Designing a minibinder for an Agaricomycetes core-binding domain protein

The target is a core-binding (CB) domain-containing protein from Agaricomycetes: MISSSVRSRQPAREPWSLERLLLGRALALDHALDSSTHASYSSALNSYLAFCQLHHFPLDPTPDTLSLYVVFQSHHIEPRSVDAYLSGICSELEAFYPAARANRRSPLVARTLKGCKR

The starting design is a helical minibinder of 80 residues: SEILNSVFVAFMYFKNTDSEHDRKVFLALMKKALKKVKDPELKRVLKKFLEAGGDDPSLEEELNKLLIKLIQEEAEREAQ

Here is the predicted structure of the unmutated complex.
């Protein structure tokens, strides 16, 4: 028996707090301002922060977390833009996580991004 | 504005994290953004909040209200 919690039931809609709605709009506006050829480092960082909080991942941009982020973002933006987002994430977080750039270059992340660009 | 959004996003995640390490990262991100903040009231309140280490509930509430106000004012201007 196969049952997916994602496909199972849509609960009755719950009201969102004003703060949650405003946060969601701020993140959406960041994406609307970014083109497929240009992404600001702050909007890239914001998307990563949102991803980590939504999925309860630590911020540390390990190869595992970055590869999952690539999959997630590839459903929301052009895969070419995901590459630019990774650059921004590493630029903003390397002061806290010195391995960020090496992790981005890891085979897991590189192959995941290549696969999503197809 | 990009800076206003950056401060707001970092602040909201600061409030919602259970991780002491992540909390420090969010504070550092807000401190970095402070250098680029142009709104005088936001600069003053954010600076005081950061000087208190993010541990002053009164300043946290003041910053929250100010950020929401500024975000809503910007949205109203963009709806014109």

The site on the target is mostly helical. One stretch offers Leu18, Glu19, Leu22, Leu23, Arg25 and Ala26. Another runs from Ser40, Ser42 and Ser43 through Leu45, Asn46, Leu49 and Ala50 to Gln53. Glu92, Phe96 and the loop residues Leu59 and Tyr97 complete the surface.

All structures and binding effects here are computed, and none is measured. Each variant is made from the current lead and compared with it. At first that is the starting design, which cannot be placed on the target with confidence.

1. Q: Is E2Y/A75F predicted to make this a better binder? A: No, it is about the same. The changes put aromatic side chains on binder helices 1 and 4. Neither design settles into a reliable pose, so there are no contacts to interpret, and the starting design remains the current lead.

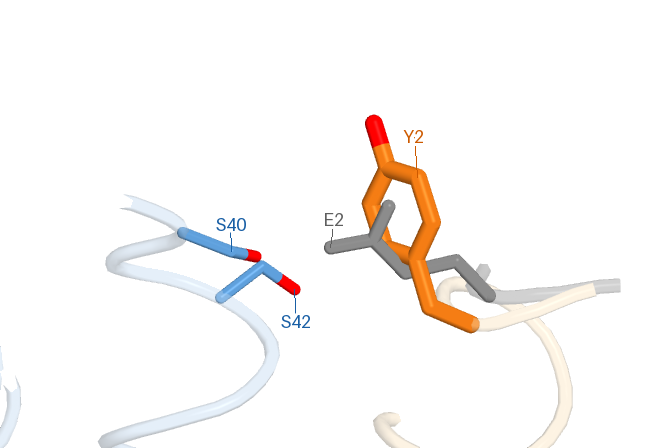
E2Y with target Ser40 and Ser42, showing the old side chain in gray, the new one in orange and target residues in blue. Here and below, any dashes link polar atoms that lie close in one sampled model; the text follows the consensus of the predictions, so the two can differ.

2. Q: Does N5Y/F8L improve recognition of the target? A: No, predicted recognition worsens. Binder helix 1 gains an aromatic ring at position 5 and loses one at position 8. With no trustworthy pose before or after, contacts cannot explain the decline, and both changes are dropped.

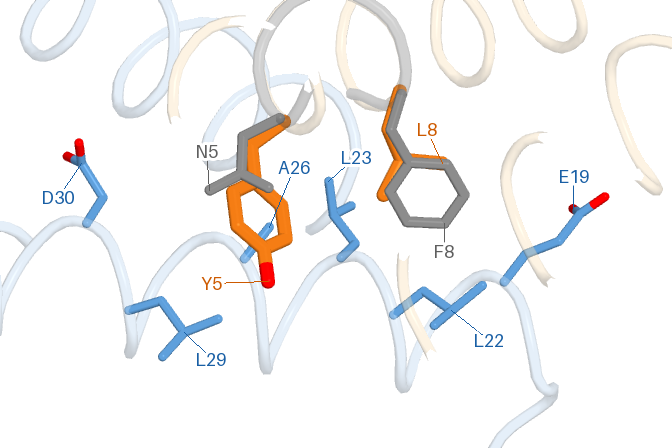
N5Y/F8L with target Glu19, Leu22, Leu23, Ala26, Leu29 and Asp30.

3. Q: What is the expected effect of M12T/A75G on binding? A: Essentially none. A long methionine in binder helix 1 becomes a short, polar threonine, and helix 4 loses a methyl group. The binder's placement is still uncertain, and the current lead stays.

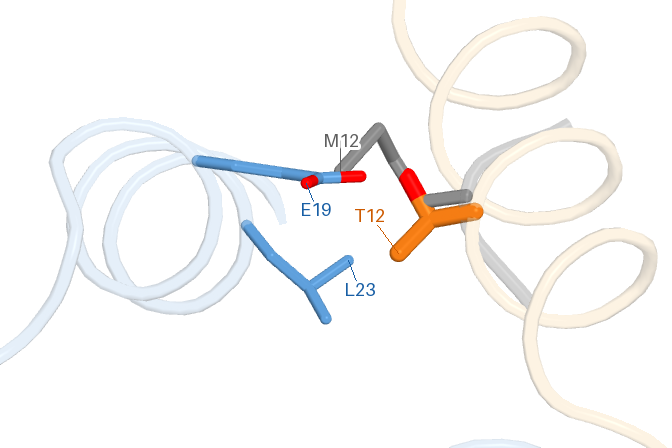
M12T with target Glu19 and Leu23.

4. Q: Does V9G/Y13I reduce how well the binder holds onto the target? A: Yes, the modelled hold is reduced. Both changes lie in binder helix 1. Glycine removes a hydrophobic side chain and tends to destabilize helices, which may matter, but there is no dependable pose to check this against. Neither change is kept.

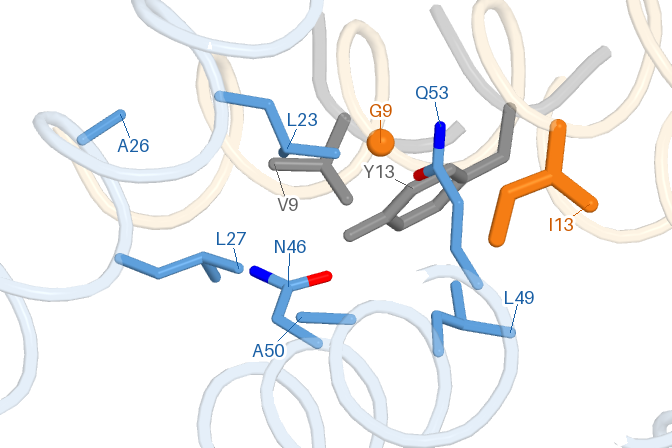
V9G/Y13I with target Leu23, Asn46, Leu49, Gln53 and their neighbors.

5. Q: Is the effect of Y13T/F26M on affinity positive, negative, or null? A: Positive in the prediction, and by a large margin. The binder now takes a well-defined pose, in which Thr13 on helix 1 rests against target Leu59 and Met26 on helix 2 meets target Leu49 and Leu59. A small threonine and a flexible methionine plausibly fit around these leucines better than bulky rings, though their separate contributions are unknown. This variant becomes the current lead.

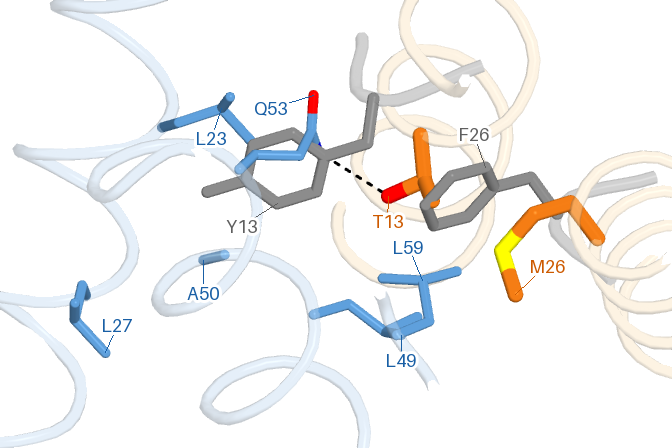
Y13T/F26M with target Leu49, Gln53, Leu59 and nearby residues.

6. Q: Does E2D/S6N make this a better binder? A: No, it is predicted to be a worse one. On binder helix 1, Glu2 hydrogen-bonds to target Ser40 and the backbone of Ser43 while lying against Ser42. The shorter Asp2 only grazes this region. Binder Ser6 hydrogen-bonds to target Ser42 and Asn46, whereas Asn6 keeps just the Asn46 bond. Side-chain length seems to matter at this polar patch, and the current lead stands.

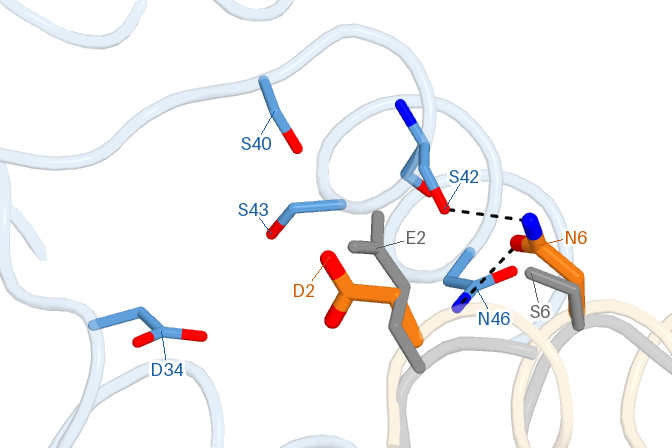
E2D/S6N with target Asp34, Ser40, Ser42, Ser43 and Asn46.

7. Q: Does A75G on its own improve recognition of the target? A: No, computed recognition is about the same. Position 75 on binder helix 4 only brushes target Arg25, whether it is alanine or glycine, so the methyl group probably contributes little. Elsewhere, binder Val9 gains contact with target Ala50, and binder Ile68 with target Leu18, without evident benefit. The change is not kept.

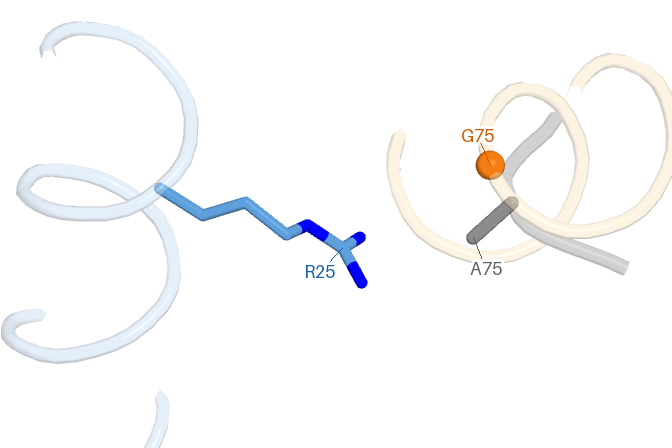
A75G with target Arg25.

8. Q: What should we expect N16D/D22V to do to binding? A: It is expected to diminish binding greatly. Position 16 on binder helix 1 hydrogen-bonds to target Gln53 as either residue. On helix 2, Val22 still touches target Leu59 but cannot make Asp22's hydrogen bond to target Tyr97. The pose shifts, parting binder Val25 from Tyr97 and binder Met26 from Leu59. The lost bond is a likely cause, although the new charge at position 16 may also hurt. Both changes are discarded.

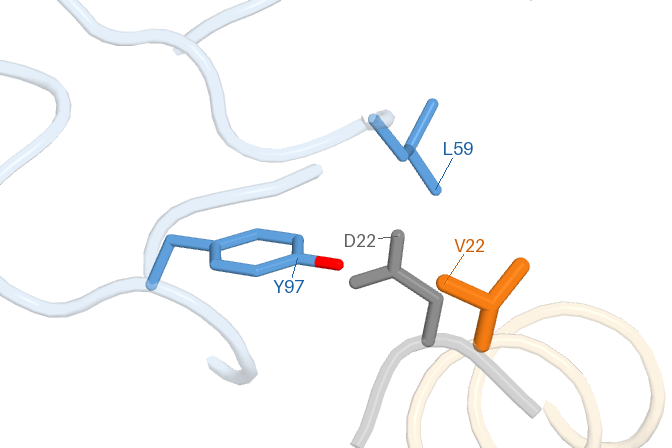
D22V with target Leu59 and Tyr97.

9. Q: Does H21V loosen the binder's hold on the target? A: Yes, the predicted hold is weaker. His21 on binder helix 2 hydrogen-bonds to the backbone of target Phe96 and lies against Tyr97, while valine makes no lasting contact. Histidine probably suits this aromatic patch because it combines a flat ring with hydrogen-bonding nitrogens. The current lead keeps it.

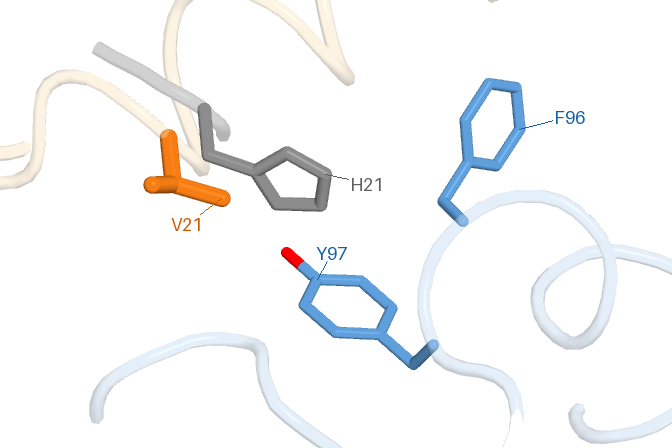
H21V with target Phe96 and Tyr97.

10. Q: Is the effect of I3V/V9I on affinity positive, negative, or null? A: The computed effect is positive. On binder helix 1, position 3 has no stable contact with the target before or after. Position 9 sits against target Leu23, Asn46 and Leu49 in both designs, and isoleucine's extra carbon may fill that space more snugly. That points to V9I without isolating it, and both changes pass into the current lead.

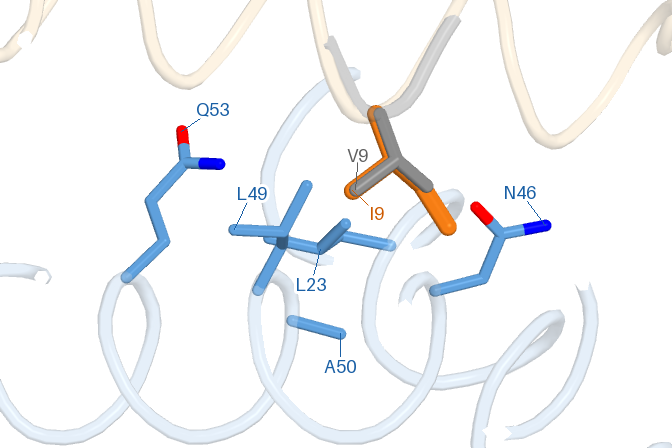
V9I with target Leu23, Asn46, Leu49, Ala50 and Gln53.

11. Q: Does K32Q/I68H give us a better binder? A: No, the prediction is for a worse one. Lys32 on binder helix 2 forms a salt bridge with target Glu92, and neutral glutamine loses that contact. Ile68 on helix 4 leans on target Glu19 and Leu22, while the more polar histidine keeps only Glu19. The binder also moves, and its Phe8 leaves target Leu23. Lost charge pairing, lost hydrophobic contact or both could be responsible, and neither change is retained.

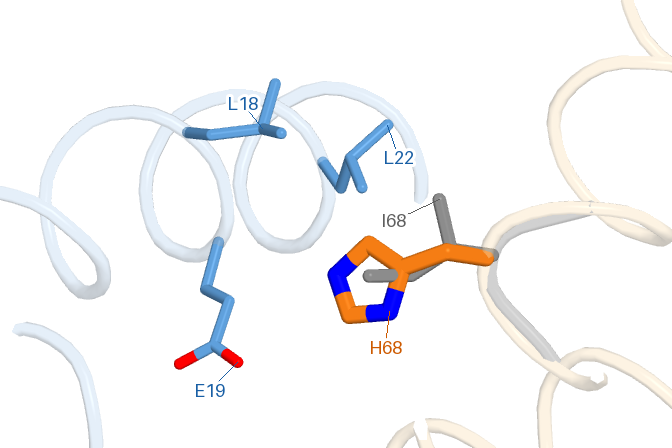
I68H with target Leu18, Glu19 and Leu22, the old binder laid onto the new pose.

12. Q: Does F8H/Q72R confer improved recognition of the target? A: No, modelled recognition worsens. Phe8 on binder helix 1 covers target Leu22 and Leu23, whereas His8 merely skims Ala26. On helix 4, Gln72 has only a glancing contact with target Leu18, and Arg72 has nothing steady. Other contacts rearrange: binder Lys15 gains a salt bridge to target Glu19, for example, while binder Glu2 loses its bond to target Ser43. A smaller, polar ring probably serves the leucines poorly, though Q72R may contribute. The current lead is unchanged.

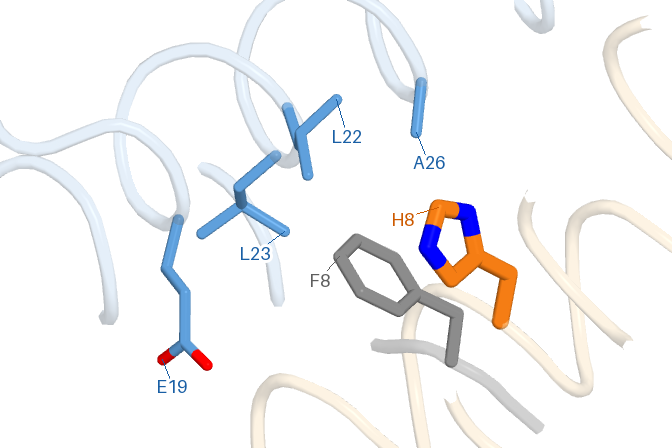
F8H with target Glu19, Leu22, Leu23 and Ala26.

13. Q: In short, what is the expected effect of A75Y on binding? A: No appreciable effect. Where Ala75 on binder helix 4 hardly reaches target Arg25, tyrosine lies against target Arg25 and Leu29, and binder Gln72 gains a hydrogen bond to Arg25. The added contacts bring no predicted gain, so the change is left behind. Together with the glycine result, this suggests a tolerant position at the edge of the interface.

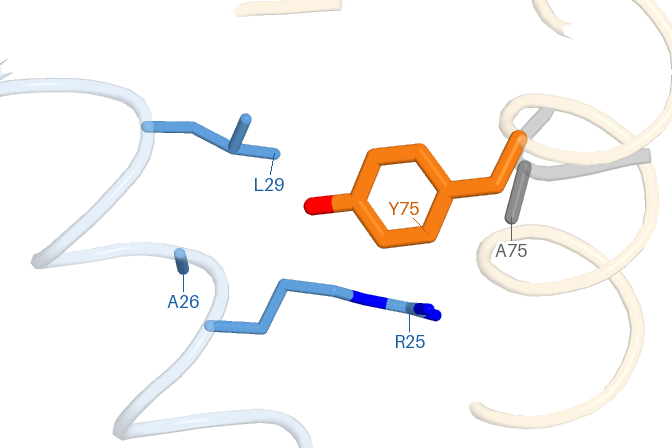
A75Y with target Arg25, Ala26 and Leu29.

14. Q: Does H21M/V25Q reduce the binder's hold on the target? A: Yes, the predicted hold falls sharply. In the current lead, His21 and Val25 on helix 2 both engage target Phe96 and Tyr97, but the variant can no longer be placed reliably. Replacing His21 has already proved costly, and a polar glutamine facing those rings may compound the loss. Both changes are rejected.

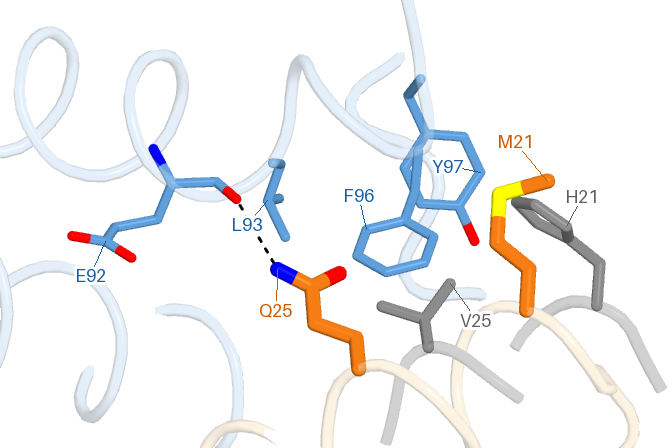
H21M/V25Q with target Glu92, Leu93, Phe96 and Tyr97.

15. Q: Is the effect of N5M/S6A on affinity positive, negative, or null? A: The predicted effect is negative. On binder helix 1, Met5 reaches target Ala26, where Asn5 only grazes Asn46, and Ile9 gains contact with target Ala50. Ala6, however, lacks the hydroxyl through which Ser6 bonds to Asn46. Both variants that replace Ser6 fare worse, which suggests that serine matters, though each carries another change. The current lead stays.

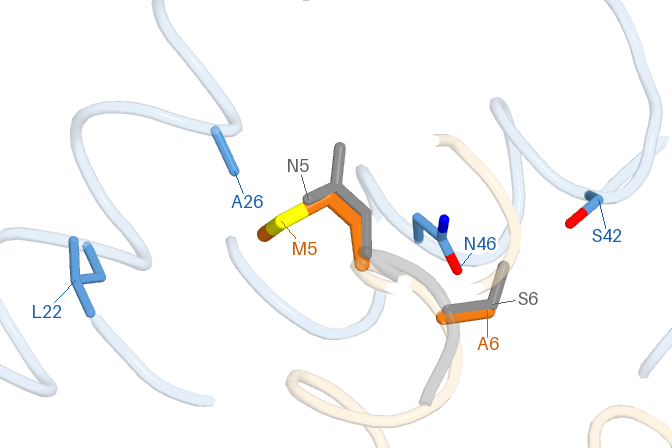
N5M/S6A with target Leu22, Ala26, Ser42 and Asn46.

16. Q: Does M12V make this a better binder? A: Yes, it is predicted to. Met12 on binder helix 1 contacts only target Glu19, while valine nestles among Glu19, Leu23 and Gln53. Target Glu19 also gains a salt bridge from binder Lys15 and a hydrogen bond from binder Asn16. In exchange, binder Thr13 loses its hydrogen bond to Gln53, and binder Ile68 and Ile71 leave target Glu19 and Leu22, respectively. A compact side chain may let helix 1 seat better. The similarly shaped threonine shows no benefit in variant 3, but it is polar and that design has no settled pose. M12V joins the current lead.

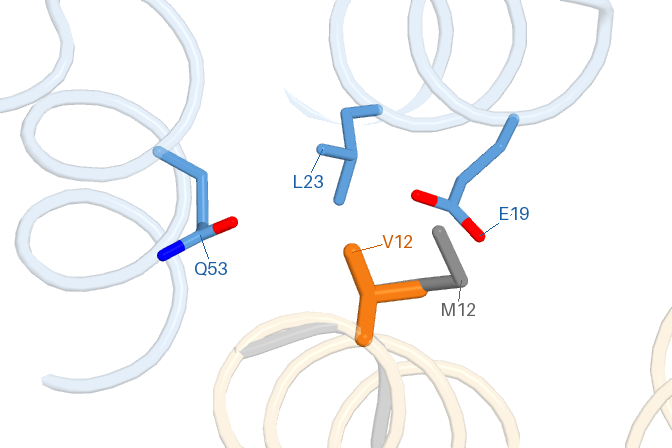
M12V with target Glu19, Leu23 and Gln53.

17. Q: Does N5S improve recognition of the target? A: No, predicted recognition is essentially unaffected. Asn5 on binder helix 1 lightly touches target Ala26 and Asn46, and serine keeps only a faint contact with Asn46. Neither seems to contribute much, and the change is not adopted.

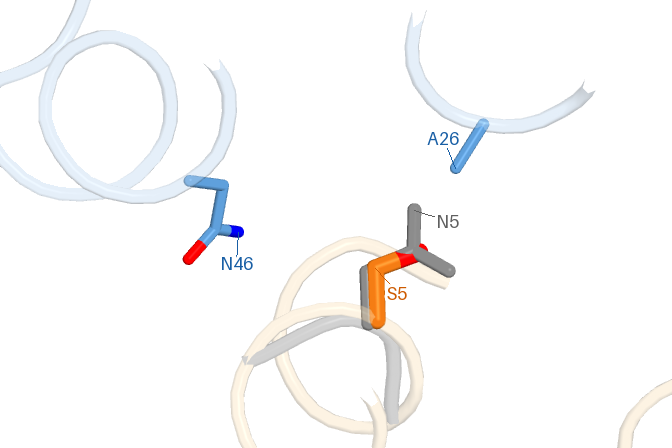
N5S with target Ala26 and Asn46.

The best design overall carries I3V/V9I/M12V/Y13T/F26M. It has a confidently modelled interface and is predicted to bind far better than the starting design.

Its sequence is: SEVLNSVFIAFVTFKNTDSEHDRKVMLALMKKALKKVKDPELKRVLKKFLEAGGDDPSLEEELNKLLIKLIQEEAEREAQ

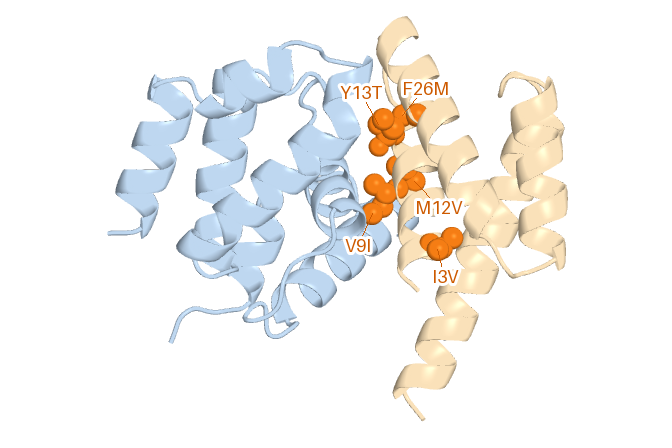
The whole final complex, with the target in pale blue, the binder in pale orange and the side chains that differ from the start as orange spheres.

What, then, does this target want from a binder? Against its leucine-rich surface, the predictions favor side chains that are mostly hydrophobic and closely sized. Binder Phe8 covers target Leu22 and Leu23, Ile9 fits between Leu23 and Leu49, and compact Val12 sits by Leu23 and Gln53. Around target Leu49 and Leu59, they favor the binder pair Thr13 and Met26 over the original aromatic pair.

They also favor keeping the surrounding polar contacts. On helix 1, Glu2 reaches target Ser40 and Ser43, Ser6 bonds to Asn46, and Lys15 and Asn16 engage Glu19, with Asn16 also bonding to Gln53. On helix 2, His21, Asp22 and Val25 present a polar ring, a hydrogen-bond acceptor and a small hydrophobic group to target Phe96 and Tyr97, while Lys32 pairs with target Glu92. Binder Ala28, Leu29 and Ile68 add nonpolar contact with target Phe96, Leu45 and Leu18, respectively.

Above all, the predictions argue against disturbing the residues that face target Phe96 and Tyr97, since the largest losses both involve that patch. They also disfavor shortening binder Glu2, replacing Ser6 or Phe8, neutralizing Lys32 and making Ile68 polar, although this evidence comes from paired changes. Added bulk at binder position 75 makes more contact but offers no predicted gain.